# Edits to a minibinder against a TetR family regulator

The target was a TetR family transcriptional regulator from Bacillaceae.

Target sequence: MSNHTKQRTTQFIMKALLDLLAEKPFSAITVNDICDKSMIHRSTFYRYYDDKYDLFNQVISIIGHTLYERALSRQTNRTLFEELIEYVDENRALFLNVTVNNENADLYNELIKMSSQILFENAQTMDDALSRKIHQSPYPKILCDFYSSGLIEVLKQWINKNYDYSKEKLVEILNELLS

Starting binder: SESTLKRLIRQLLRLAAEKYKEARDSGNKRRKSLYFAFIFFFLFLALRLFDDEEFEEALDEVEEIIS

Here is the predicted structure of the unmutated complex.
Amino acid sequence: MSNHTKQRTTQFIMKALLDLLAEKPFSAITVNDICDKSMIHRSTFYRYYDDKYDLFNQVISIIGHTLYERALSRQTNRTLFEELIEYVDENRALFLNVTVNNENADLYNELIKMSSQILFENAQTMDDALSRKIHQSPYPKILCDFYSSGLIEVLKQWINKNYDYSKEKLVEILNELLS
Amino acid sequence: SESTLKRLIRQLLRLAAEKYKEARDSGNKRRKSLYFAFIFFFLFLALRLFDDEEFEEALDEVEEIIS
Repeated sequence: MSNHTKQRTTQFIMKALLDLLAEKPFSAITVNDICDKSMIHRSTFYRYYDDKYDLFNQVISIIGHTLYERALSRQTNRTLFEELIEYVDENRALFLNVTVNNENADLYNELIKMSSQILFENAQTMDDALSRKIHQSPYPKILCDFYSSGLIEVLKQWINKNYDYSKEKLVEILNELLS
Repeated sequence: SESTLKRLIRQLLRLAAEKYKEARDSGNKRRKSLYFAFIFFFLFLALRLFDDEEFEEALDEVEEIIS
């Protein structure tokens, strides 16, 4: 298949996924939904992608590389970071629906598990106030889970703009709570 | 020294990238997608919370891990 034909077809399928993600979480989107939205047969979808997760990975990878390359070209008056911030802010529902609003308990629980693992490991090797508190505790695993659950939820709420704090104030508050 | 929050976000980002690579190398497509979403979530946080140099360093580290 030519690069132009593959490129046009995959861009159409990717657009369909992006449109669906603006409306509902990734966990609720099926291959049939994507095929219906893009008006293709399932056989066409499976010609390019093994499953919806394969499609998702390729969409995010292409978007990230595209934004990075455009910012480095200096063809805008913006830095790479300003373009990424604007893109994410314009597509807030999409990013939240693939991450923290995914209503997939496994996804949210895995975020907490990862944070808890890092806090536990830091308690063995670092001497900041939080690490010392966890290290000295008779119940270090519970503390790791407690702080991790709170941290992930607060960050989720801030991204959703449910708090009216600047990034500087949020960092100050969370550093205080984690001390 | 470094903010506890910013350090935790960098550690989470590194761990997500490492788990993504492990899932990719083992052919576990479900976990690959999961950890890629985490990379994006933590990059989004870093983009909003880090200065430009800190973010560029974090992005370069992720790219090195998953390359």

All structures and outcomes were computed rather than measured, with each effect inferred by comparing predicted interfaces.

## Round 1: R7K

R7K, in binder helix 1, reduced predicted binding. Arginine had rested against target M126 and formed a salt bridge with D128, whereas the lysine variant could not be placed reliably. Since lysine is also positive, arginine's reach or shape probably mattered. The starting design remained the incumbent.

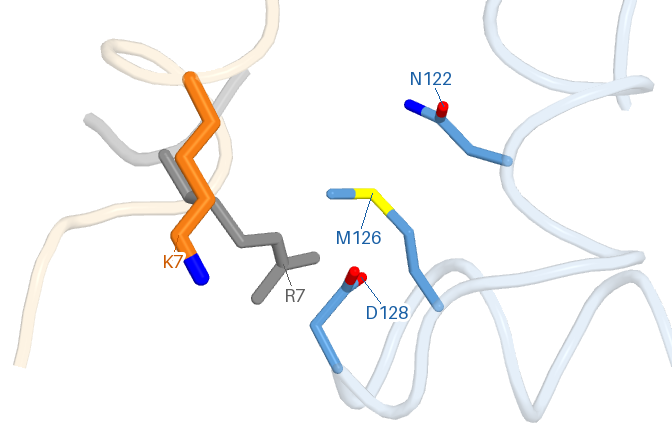
R7K beside target N122, M126 and D128, with the old side chain gray, the new one orange and target residues blue. Throughout, dashed lines are the polar contacts of just the one model drawn; a bond that most other predictions lack is treated as absent in the text.

## Round 2: R7F/L49V

With R7F/L49V, predicted binding was greatly reduced. Phenylalanine could not supply a salt bridge to target D128, and valine shortened a helix 2 side chain that had met target W158 and K167. The modelled pose was too uncertain to interpret, and neither edit was kept.

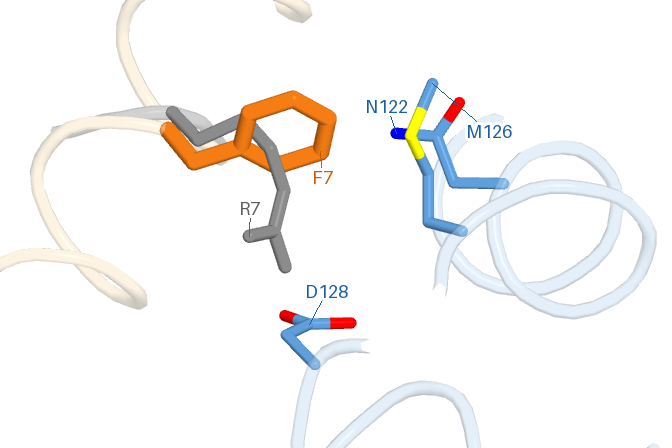
R7F with target N122, M126 and D128.

## Round 3: L8K

L8K sharply reduced predicted binding and was dropped. The helix 1 leucine had lain against target L119. No dependable pose emerged for the variant, but placing a charge in this hydrophobic contact was the likely cost.

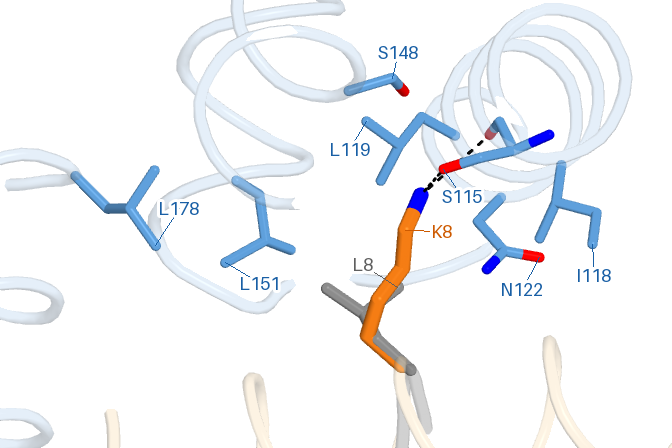
L8K among target residues including I118, L119 and L151.

## Round 4: S3T/F42M

S3T/F42M left predicted binding about unchanged, and the incumbent stood. Binder S3, in the N-terminal loop, had grazed target V171 and N175, while threonine made no lasting contact. In helix 2, methionine only brushed target L111, where phenylalanine had sat firmly. These looser contacts appeared tolerable.

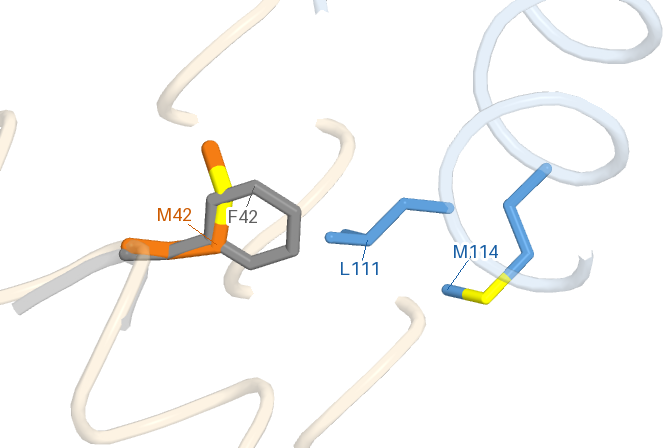
F42M with target L111 and M114.

## Round 5: K32A/D52E

K32A/D52E improved predicted binding, and the variant became the incumbent. In helix 2, alanine retained little of the lysine's contact with target N57. In helix 3, glutamate lost the aspartate's contact with target F81. Binder F44 newly reached target L96, but the contacts did not clearly explain the gain or single out either edit.

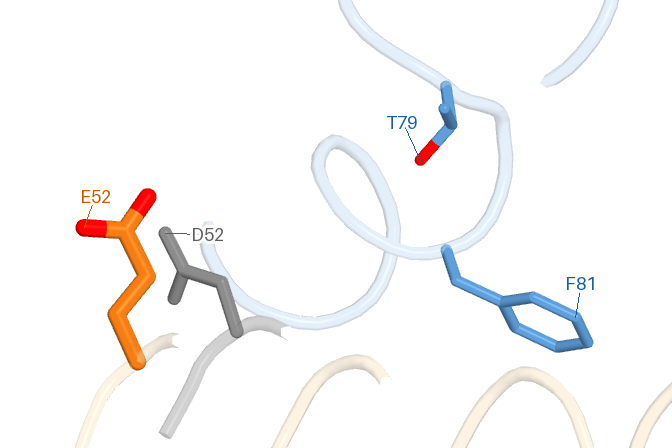
D52E beside target T79 and F81.

## Round 6: S3A/E63D

Predicted binding was essentially unchanged by S3A/E63D, which was not carried forward. Neither binder position, one in the loop and one in helix 3, engaged the target consistently before or after, in keeping with the neutral result.

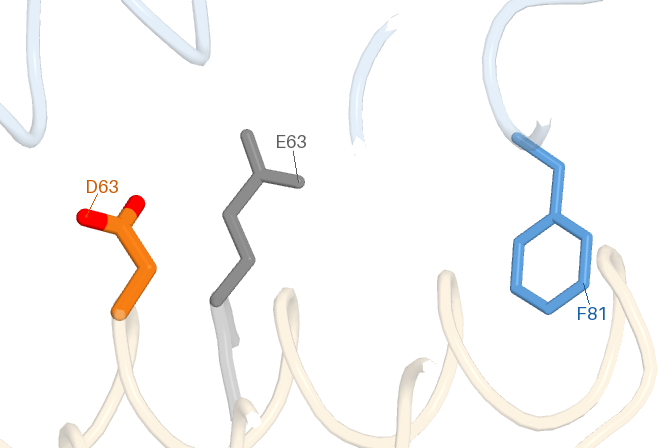
E63D shown with target F81.

## Round 7: L49V/E63F

L49V/E63F left predicted binding much as it was, and the incumbent was retained. Valine lost the leucine's contact with target W158 and only skimmed K167, while binder position 63 stayed uninvolved. This tolerance suggested that R7F had caused most of the loss in round 2, although the backgrounds differed.

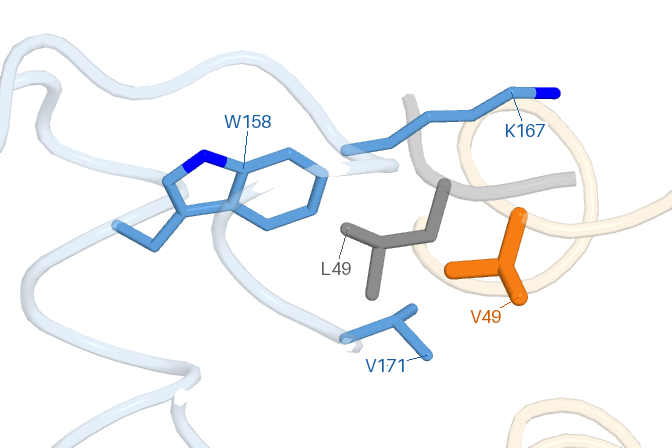
L49V with target W158, K167 and V171.

## Round 8: L5I/R7Y

The helix 1 pair L5I/R7Y reduced predicted binding and was set aside. Isoleucine settled against target L174, which leucine had touched only lightly in the incumbent. Tyrosine met target N122 and M126, but the salt bridge to D128 disappeared, as did binder Q11's hydrogen bond to N122. Losing these polar interactions was a plausible cause, consistent with the other R7 replacements.

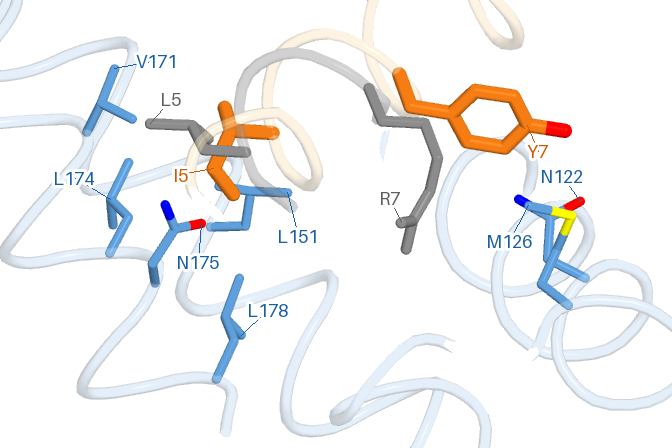
L5I/R7Y with target residues including N122, M126 and L174.

## Round 9: K19V/F41Y

Predicted binding was reduced with K19V/F41Y, so neither edit was retained. Valine in helix 1 no longer reached target M114. Tyrosine in helix 2 kept target T99 and L111 but lost V100 and I159. Its hydroxyl may have suited this largely nonpolar site poorly, though either edit could have been responsible.

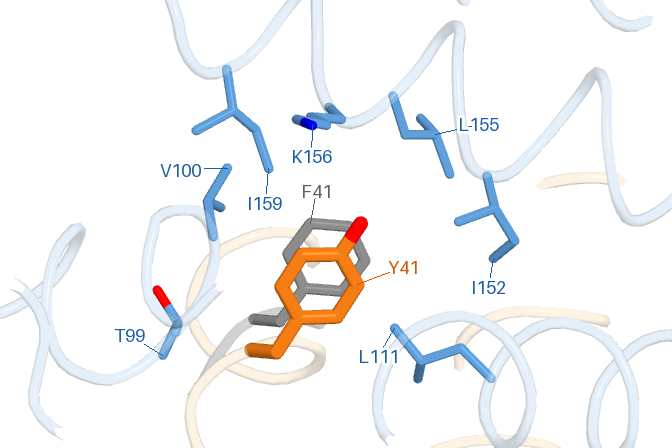
F41Y among target residues including T99, V100, L111 and I159.

## Round 10: F38V

F38V greatly improved predicted binding and was carried forward. The helix 2 phenylalanine had contacted target L107, E110, L111 and M114, of which valine kept L111 and M114. Meanwhile binder A37 gained target L107, and binder F42 gained target I152. The ring may have been too bulky here, with the smaller hydrophobic group letting its neighbours seat better.

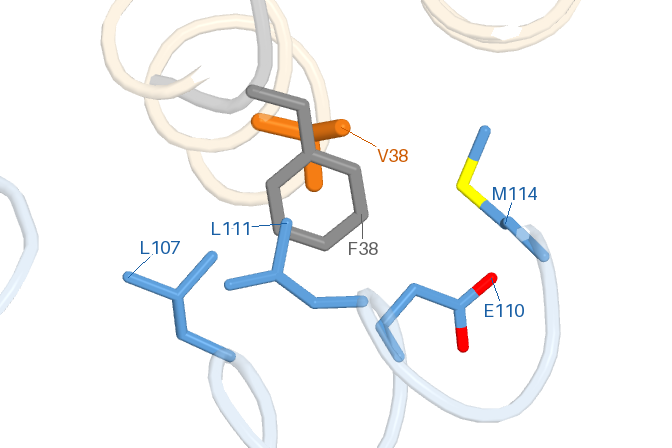
F38V with target L107, E110, L111 and M114.

## Round 11: A16S/K29E

A16S/K29E reduced predicted binding and was discarded. Position 16, in helix 1, grazed target M114 with either side chain. In helix 2, K29 had formed salt bridges with target D50 and D54 and leaned on Y53, whereas glutamate held no stable contact. Repulsion from the aspartates was a likely contributor.

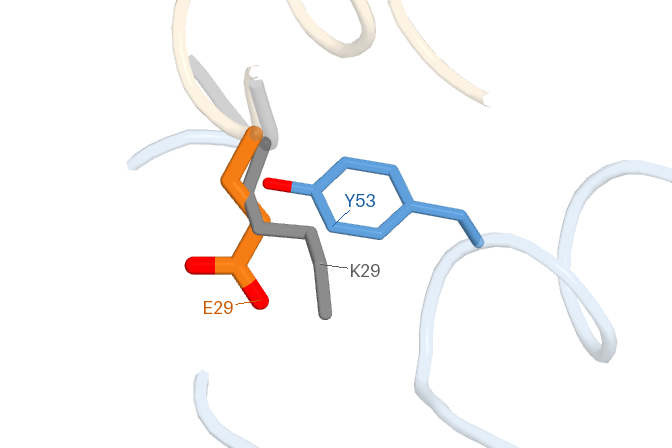
K29E near target Y53, with the old binder laid onto the new pose.

## Round 12: K29Y/F40L

After K29Y/F40L, predicted binding was about level with the incumbent, which stayed. Tyrosine gave up the salt bridges but lay along target D50, Y53 and D54 and kept the backbone hydrogen bond to N57. Leucine, further along helix 2, exchanged target I60 and F95 for T99. A positive charge at binder position 29 therefore seemed dispensable.

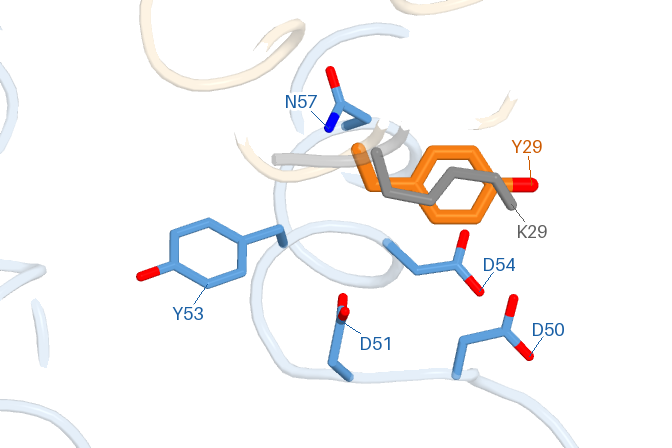
K29Y with target D50, D51, Y53, D54 and N57.

## Round 13: L5M/S33L

L5M/S33L strongly reduced predicted binding and was not adopted. Methionine added a contact with target L151, and leucine one with target F26. Yet along helix 2, binder F36, F40 and F41 lost target N57, I60 and T99, respectively. Extra bulk at position 33 may have displaced that helix, although its effect was not isolated.

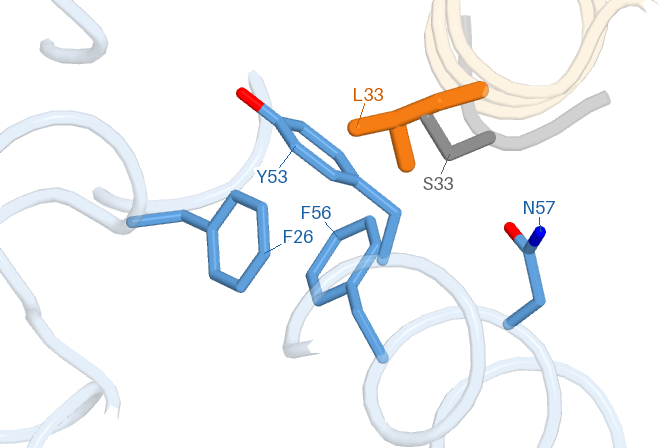
S33L beside target F26, Y53, F56 and N57.

## Round 14: F44I

F44I, in helix 2, reduced predicted binding, so phenylalanine stayed. Isoleucine kept target I159 and contacted F95 in place of V88. The smaller, branched side chain probably filled this hydrophobic site less well than the ring.

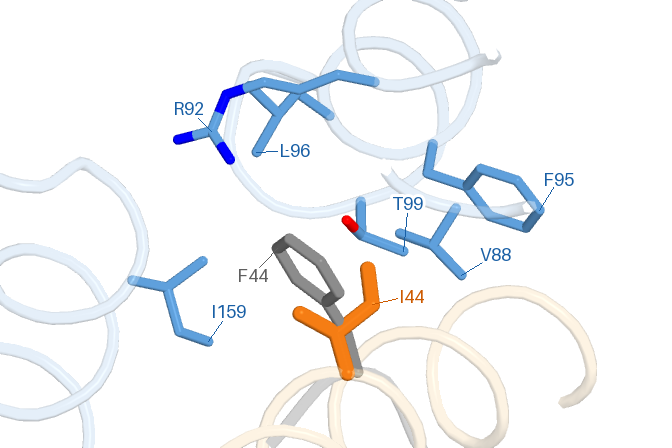
F44I among target residues including V88, F95 and I159.

## Round 15: R48E

Predicted binding was improved by R48E, which joined the incumbent. The helix 2 arginine had touched target W158 while lying near the similarly charged R92. Glutamate formed a salt bridge with R92, kept W158 and added I159. Turning repulsion into attraction apparently outweighed the glutamate's proximity to acidic target D89.

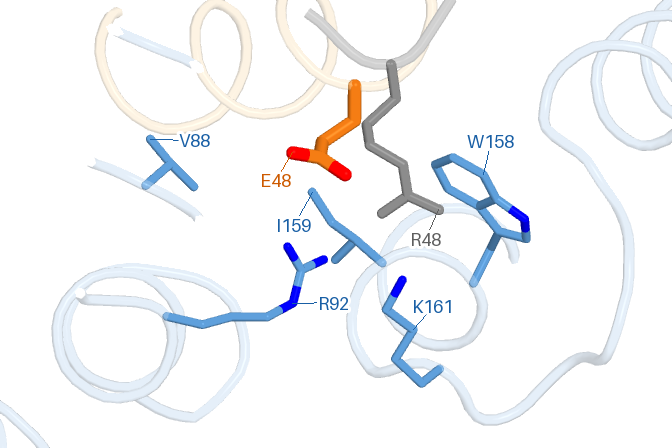
R48E with target residues including R92, W158 and I159.

## Round 16: F44A/E52V

F44A/E52V reduced predicted binding by a wide margin and was rejected. Binder F44 had spanned target V88, F95, L96, T99 and I159, but alanine reached only F95. Valine kept target F81 while losing the hydrogen bond that E52 had by now formed with target T79. An underfilled hydrophobic site would agree with round 14, though both edits may have contributed.

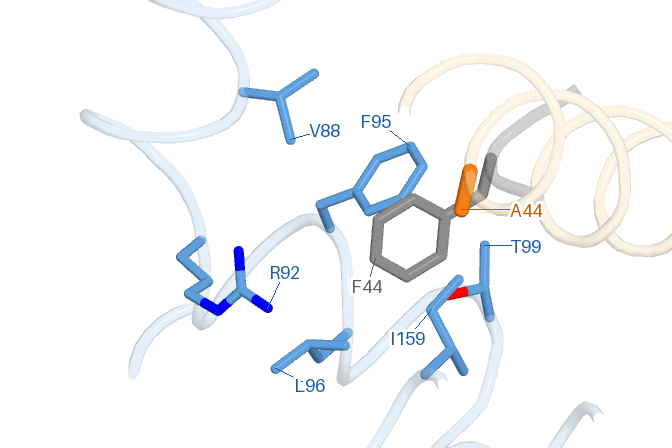
F44A with target V88, R92, F95, L96, T99 and I159.

## Round 17: L47K

With L47K, predicted binding was reduced and the incumbent held. The helix 2 leucine had nestled among target F81, L84, I85 and V88, whereas lysine retained only I85. Its charged tip was presumably a poor match for this nonpolar patch.

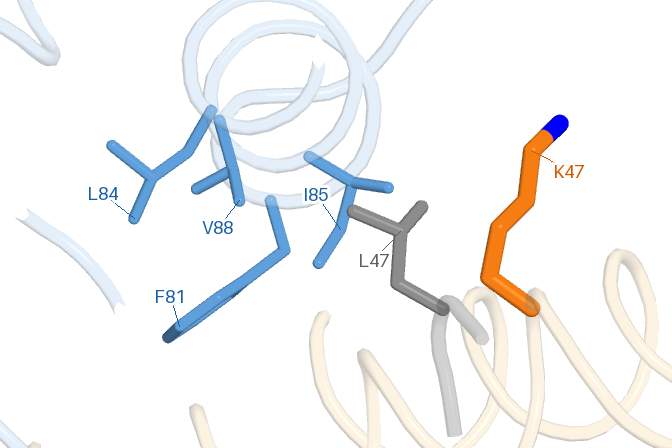
L47K beside target F81, L84, I85 and V88.

## The best design: K32A/F38V/R48E/D52E

The top-ranked design carried K32A/F38V/R48E/D52E. Its predicted binding was greatly improved over the start, and its interface was modelled with confidence.

Final binder: SESTLKRLIRQLLRLAAEKYKEARDSGNKRRASLYFAVIFFFLFLALELFDEEEFEEALDEVEEIIS

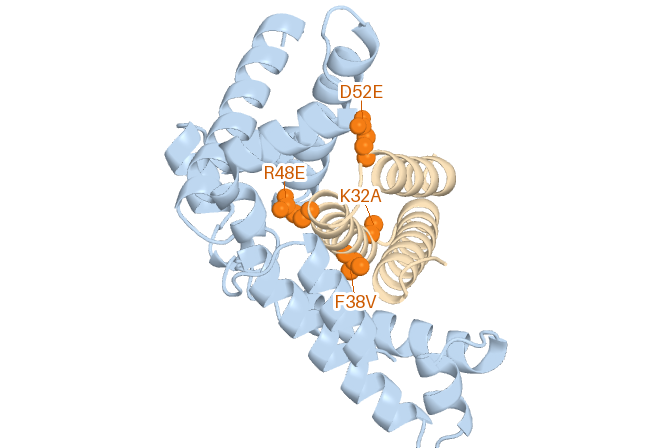
The whole complex, with the target pale blue, the binder pale orange and side chains that differ from the start as orange spheres.

## What the predictions favored

The predictions favored a hydrophobic face on binder helix 2, with side chains sized to each site. Position 38 did far better with valine than phenylalanine against target L111 and M114. Position 44 preferred the large ring near target F95 and I159, and position 47 preferred leucine on the patch around target L84. Paired edits more tentatively supported phenylalanine at 41 and a small residue at 33.

In helix 1, the models favored leucine at position 8 against target L119 and arginine at 7 beside target D128. Binder L12 and L15 also covered target M114 and I118 but were never varied. Elsewhere, glutamate at 48 suited target R92, and lysine or tyrosine at 29 was accommodated near target D50 and D54. Binder positions 3, 42, 49 and 63 appeared more permissive.

The predictions argued against lysine at hydrophobic positions 8 and 47, replacing R7, shrinking F44, or setting arginine beside target R92. With less certainty, they also disfavored an acidic residue at 29 and bulk at 33.